# Nanobody design against an SCP domain-containing protein from Cellulomonas triticagri

Target sequence: MQAYGVGGLGAAVNAARANAGLPALSVSGSSNLQDHAAAMAAAGSIWHGGSDHIVGWVQPVSDSQMIQAYLNSPGHRAWILKEGKSSVSIGAVTINGRLYTAMRFS

Starting nanobody, numbered sequentially along the chain: QVQLVESGGGSVQAGGSLRLSCAASGSTFSILTMGWFRQAPGKEREGVAALNVRGGGTYYANSVKGRFTVSLDNAKNTVYLQMNSLKPEDTALYYCAAHRNRNGIEPEPDDMEYWGQGTQVTVSA

Here is the predicted structure of the unmutated complex.
Amino acid sequence: MQAYGVGGLGAAVNAARANAGLPALSVSGSSNLQDHAAAMAAAGSIWHGGSDHIVGWVQPVSDSQMIQAYLNSPGHRAWILKEGKSSVSIGAVTINGRLYTAMRFS
Amino acid sequence: QVQLVESGGGSVQAGGSLRLSCAASGSTFSILTMGWFRQAPGKEREGVAALNVRGGGTYYANSVKGRFTVSLDNAKNTVYLQMNSLKPEDTALYYCAAHRNRNGIEPEPDDMEYWGQGTQVTVSA
């Protein structure tokens, strides 16, 4: 299992926001979200680390496919496109060609 | 056209176990995610557990993680929910649901294309 860089994921979030006419978010990593993504990857299962998290995986590993999977789900899309947020924190890992992510909007 | 049929609901005392089944029939080759939702009186329908039928990944709501296990019998197109250490707050109408999207995200009601009729689970103190 390997830590995965969050910059591309953040850029894909901000591309979706720009297409919806929304301001870009500040993108950062988070050790708590990184640990959560690692726990999910190790278990082969996903669950929320908190009420303001979205979590998921995609295979093959792709920043754009991960964000598109979230956008195709109305509830997850609502988090990505939420007004009044200024930042997104991301944790991400890869294992066996699968990308696991956890994201928190604040 | 896909039909989902739940079974295995019933009444049990707190601490007990139940196993729900959801048999899928019809044009099932396109189904990639199957899962369980529940709705208690006065509450919104919530995702409980789900799995990807071709990728092996699972999802669990935090309220059931460690107590419930979702599994698949590929040969029968049947998904199971093993519910252990049941609590009164698990009382709800449990629904099987399915969709064609191969996503590894939390299952939400608006994502689902097919629904079963629901089976009642009642857990008494």

All structures and binding effects described here were predicted by computation, and none was measured.

## CDR2 and CDR3 against the target's helices and strands

The first step made two replacements in the binder's CDR3, N103→Y and I105→L. N103 had rested against target A69, and I105 against target Y70 and H76. The modelled interface deteriorated, so the starting design remained the parent, the best design so far. Y103 reached target V58 as well as A69, while L105 kept both of isoleucine's partners. Leucine's different branching may have fitted less well, but the contacts did not explain the decline.

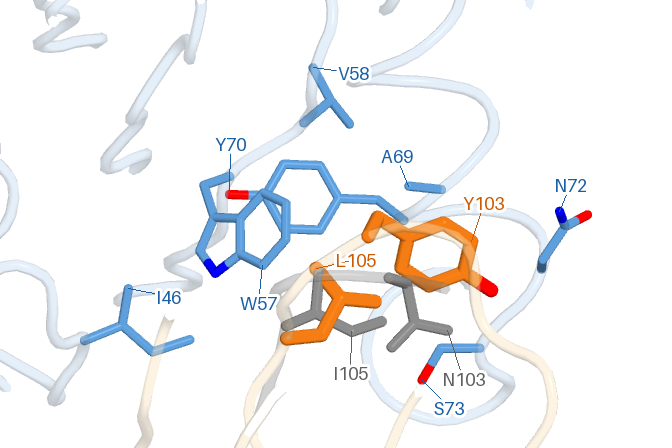
I105→L and N103→Y near target V58, A69 and Y70, with old side chains gray, new ones orange and target residues blue. Dashes in these pictures mark polar contacts in a single prediction; the text counts only contacts that most of the models share.

Next came T58→I in CDR2 with I105→T. Binder T58 had paired its backbone with target G44 and I46 and made further hydrogen bonds to G44 and S45, while I105 lay against target Y70 and H76. By the model, this variant was far less likely to bind. It had no reliable placement on the target. Position 58 had lost a bonding hydroxyl and position 105 some nonpolar bulk, and either loss could have been responsible.

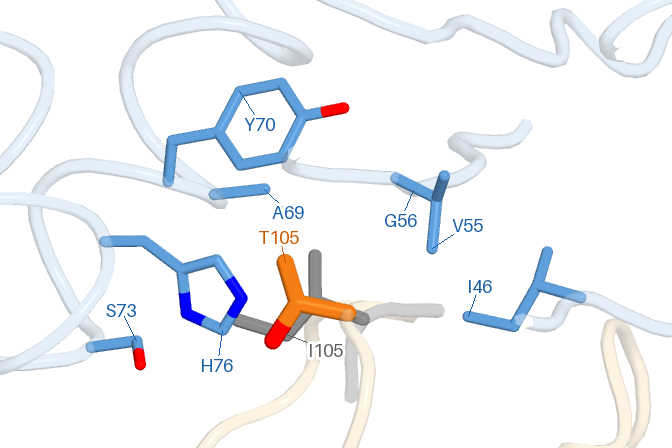
I105→T beside target I46, Y70 and H76.

G57→V and R102→P followed. Binder G57 had only grazed target G44, W57 and R98, and R102 had grazed target Q59. The pair was computed to be unfavorable. Both new residues made only marginal contact. Binder T58 gained packing on target W57 but lost its backbone pairing with G44 and a hydrogen bond to S45, suggesting that the branched valine next door had disturbed the loop, although proline may have contributed.

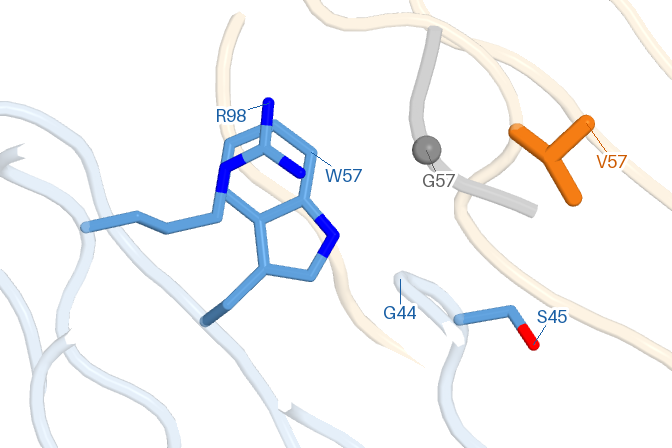
G57→V among target G44, S45, W57 and R98.

The following step combined G55→A with N103→Y. The backbone of binder G55 had hydrogen-bonded to target R98, and N103 had touched target A69. The modelled interface improved, and this design became the parent. A55 kept the bond and added packing on target W57. Y103 lay against target V58 and A69 and hydrogen-bonded to N72, a bond absent in the first step. Tyrosine plausibly suited this spot by offering a ring to the nonpolar residues and a hydroxyl to the polar one, though the credit could not be divided between the replacements.

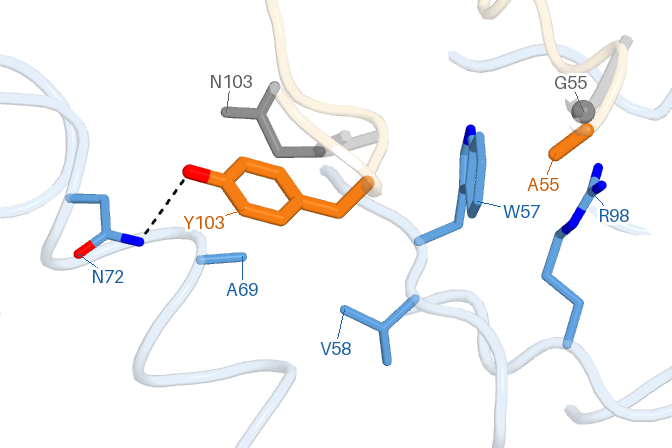
N103→Y and G55→A with target W57, V58, A69, N72 and R98.

## The CDR3 tip and the region around target W57

G104→N was tried alone. Binder G104 had formed a backbone-to-backbone hydrogen bond with W57, in a target strand. The replacement was computed to be strongly unfavorable. N104 preserved that bond and added both packing and another hydrogen bond to W57, but binder Y103 lost target V58 and N72. Accommodating a side chain here probably shifted the loop, costing more than the new contacts returned.

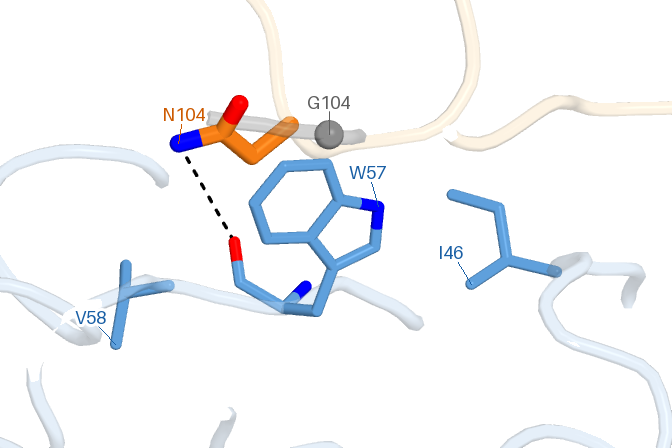
G104→N next to target I46, W57 and V58.

Another step paired Y103→N with E113→D. Binder Y103 had contacted target V58, A69 and N72, whereas E113 had no lasting partner. The result was less likely to bind, by the model. N103 retained only A69, and D113 made no steady contact. The shorter reach of asparagine was the likelier cause, which supported a role for tyrosine in the earlier gain without isolating it.

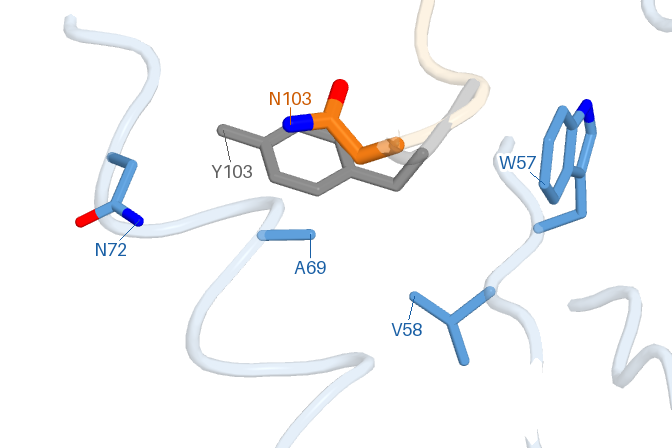
Y103→N facing target V58, A69 and N72.

G104→S and E106→Q were then made together. Binder G104 had paired with the backbone of target W57, and E106 had packed against and hydrogen-bonded to target H48. The modelled interface deteriorated sharply. No dependable binding arrangement emerged. Serine may have disturbed a position that needed glycine's small size and flexibility, and glutamine removed a negative charge near target H48 and H76.

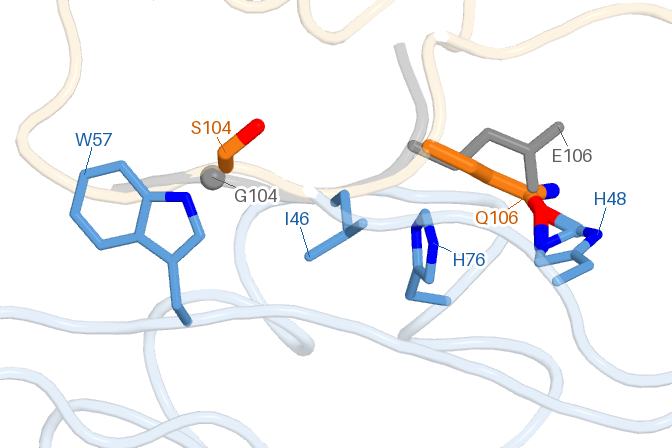
E106→Q and G104→S near target H48, W57 and H76.

In CDR2, N52→M was combined with G57→E. Binder N52 had leaned on target W57, and G57 had brushed target G44, W57 and R98. These replacements were computed to be highly unfavorable. The model could not settle on a complex, so there were no new contacts to interpret. Two longer side chains may have crowded the area around target W57, consistent with the earlier decline when valine occupied binder position 57.

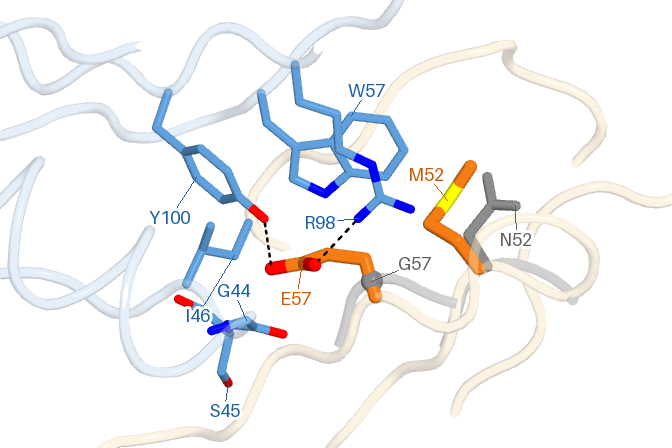
G57→E and N52→M around target G44, S45, W57 and R98.

The single replacement I105→Y enlarged the residue that sat against target Y70 and H76. It left the nanobody much less likely to bind, by the model. Y105 touched target A69 and S73 in addition to those partners, and binder Y59 gained target W47. Binder Y103, however, exchanged its hydrogen bond to target N72 for one to Q65. The ring was probably too bulky to fit without displacing its neighbors.

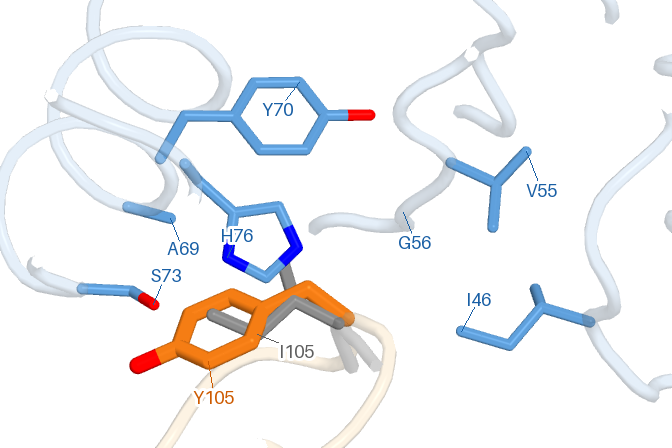
I105→Y among target A69, Y70, S73 and H76.

## CDR1 and the patch at target V58, A69 and N72

L32→N changed a CDR1 residue that had no steady contact with the target. The replacement was computed to be favorable and was carried into a new parent. N32 also stayed clear of the target. In CDR2, binder G56 gained a backbone hydrogen bond to target R98, while A55 stopped packing on target W57. An indirect effect on loop conformation was plausible, but the contacts gave no firm explanation.

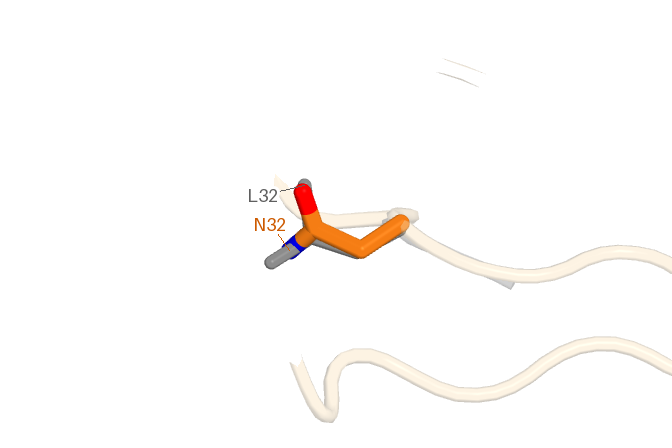
L32→N, with no target residue close enough to be drawn.

Y103→K came next, removing the ring that lay on target V58 and A69 and the hydroxyl that could reach N72. The modelled interface deteriorated greatly. K103 merely skimmed target N72 and S73. Binder A55 regained target W57, and binder G56 lost its bond to target R98. This lone replacement showed the importance of position 103, where a flexible, charged chain seemed a poor substitute for a ring on a largely nonpolar patch.

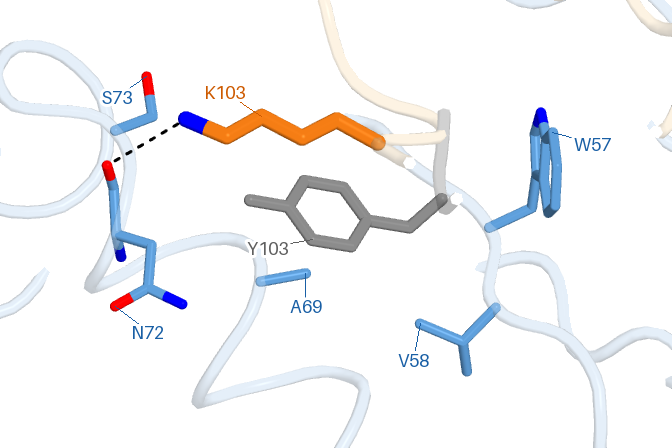
Y103→K near target V58, A69, N72 and S73.

Y103→T was tested alongside P109→I. Binder Y103 had engaged target V58, A69 and N72, while P109 had no persistent contact. By the model, binding became far less likely. T103 still touched V58 and A69 but lacked the N72 bond, and I109 found no partner. Binder A55 again recovered target W57 as binder G56 lost target R98. Threonine was probably too short to span the patch, and removing proline may also have loosened CDR3.

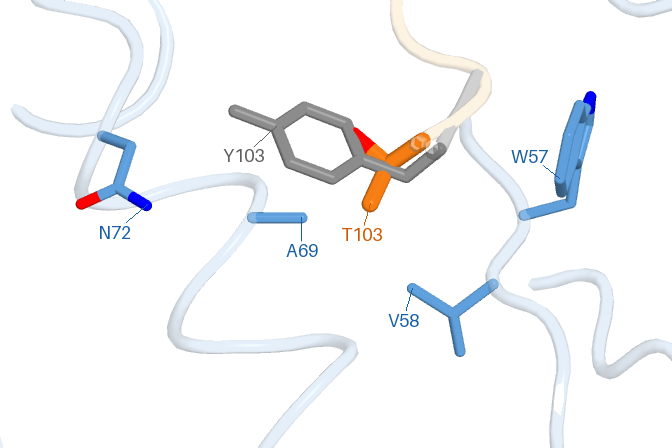
Y103→T opposite target V58, A69 and N72.

## CDR2 and CDR3 along the target's G44–H48 loop

A further step introduced Y59→T and E106→D. Binder Y59 had packed on target I46, and E106 had both touched and hydrogen-bonded to target H48. The combination was computed to be very unfavorable. It yielded no trustworthy docked structure. Threonine offered less surface to cover I46, and aspartate kept the charge but shortened its reach, so either could have undermined the hold on this loop.

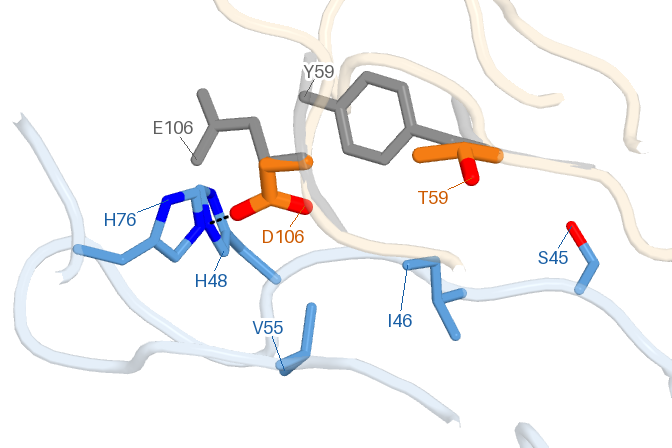
E106→D and Y59→T near target I46, H48 and H76.

R102→I was paired with Y103→T. Binder R102 had made only glancing contact with target W57, while Y103 held target V58, A69 and N72. The modelled interface deteriorated. I102 had no steady partner, and T103 just grazed W57. In CDR2, A55 regained target W57, G56 lost target R98, and T58 traded its backbone bond to target S45 for a bond to the backbone of G44. Losing tyrosine's contacts was again the likely cost.

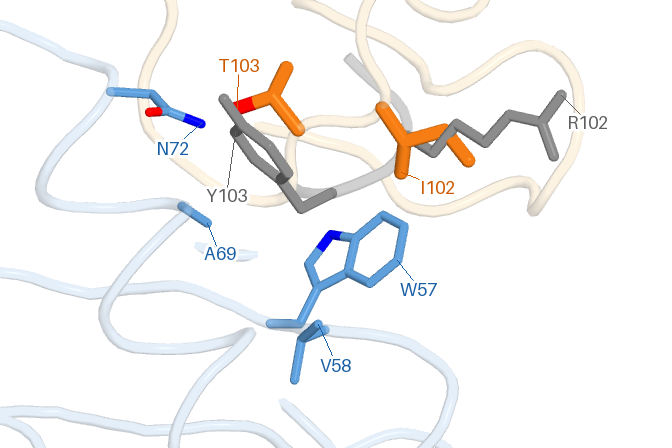
Y103→T and R102→I near target W57, V58, A69 and N72.

H99→N and R102→P altered the early part of CDR3. Binder H99 had no steady target contact, and R102 lightly touched target W57. This variant was more likely to bind, by the model, and became the parent. N99 remained out of contact and P102 still brushed W57, so the contacts did not account for the gain. Proline may have steadied the loop ahead of Y103, but it was never tested alone. Its presence here made valine the stronger suspect in the earlier pairing with G57→V.

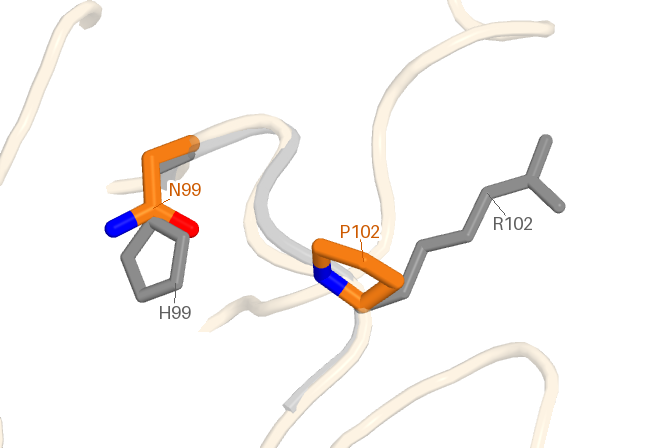
R102→P and H99→N, with no target residue near enough to be drawn.

I105→T was combined with E106→Q. Binder I105 had packed on target Y70 and H76, and E106 had engaged target H48. The modelled interface deteriorated severely. T105 kept Y70 but lost H76, while Q106 preserved both the packing and the hydrogen bond at H48. Binder E108 lost its packing on target G75, and Y59 gained target W47. Reduced nonpolar bulk at 105 was a likely cause, though the missing charge at 106 may also have mattered.

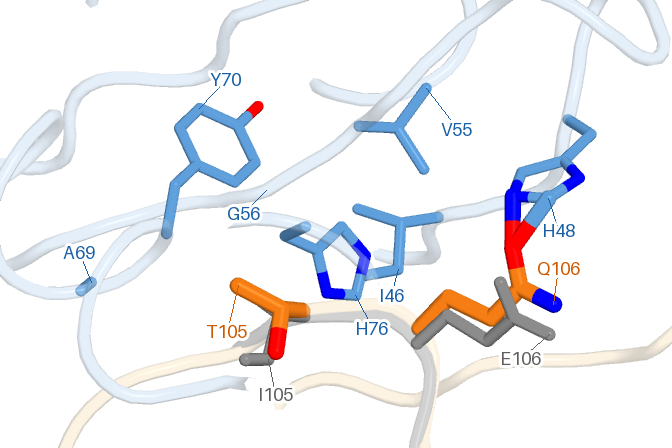
I105→T and E106→Q with target H48, Y70 and H76.

## The interface as a whole

The best design carried L32→N, G55→A, H99→N, R102→P and N103→Y. By the model, it was far more likely to bind than the starting nanobody, and its interface was predicted with confidence.

Final sequence: QVQLVESGGGSVQAGGSLRLSCAASGSTFSINTMGWFRQAPGKEREGVAALNVRAGGTYYANSVKGRFTVSLDNAKNTVYLQMNSLKPEDTALYYCAANRNPYGIEPEPDDMEYWGQGTQVTVSA

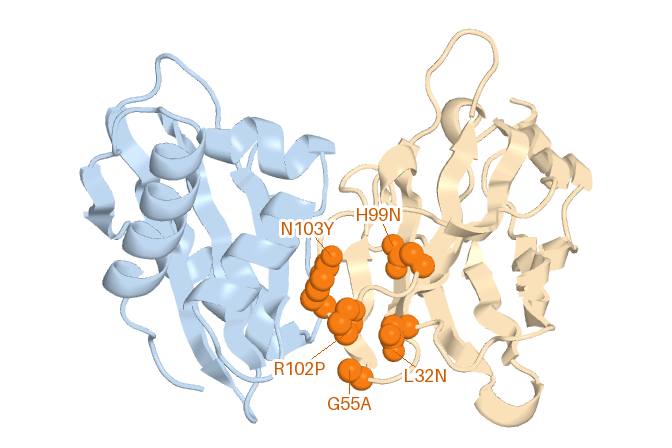
The whole final complex, with the target pale blue, the binder pale orange and side chains that differ from the start as orange spheres.

In CDR3, the predictions favored tyrosine at 103 to span target V58, A69 and N72, glycine at 104 to pair with the backbone of target W57, and a medium-sized nonpolar isoleucine at 105 against target Y70 and H76. Glutamate was preferred at 106 beside target H48, although it was only replaced in combination. Binder E108, D110 and D111 contacted target S73 through H76 and were never varied.

In CDR2, the favored design kept threonine's hydroxyl and backbone bonds at 58 for target G44 through I46, tyrosine at 59 on target I46, and asparagine at 52 against target W57. Small residues occupied 55 through 57, with the backbones of A55 and G56 bonding to target R98. Framework Y60, N62 and K65, also unvaried, held target I46, H48 and W47, respectively. Away from the main contacts, the predictions favored N32 and the pair N99 and P102.

The predictions argued against side chains at binder 104, a bulky ring at 105, and lysine or short residues at 103. With less certainty, they disfavored larger residues at 57, threonine at 105 and shorter residues at 59 and 106. Extra contacts did not help the modelled interface when neighboring hydrogen bonds were lost along the way.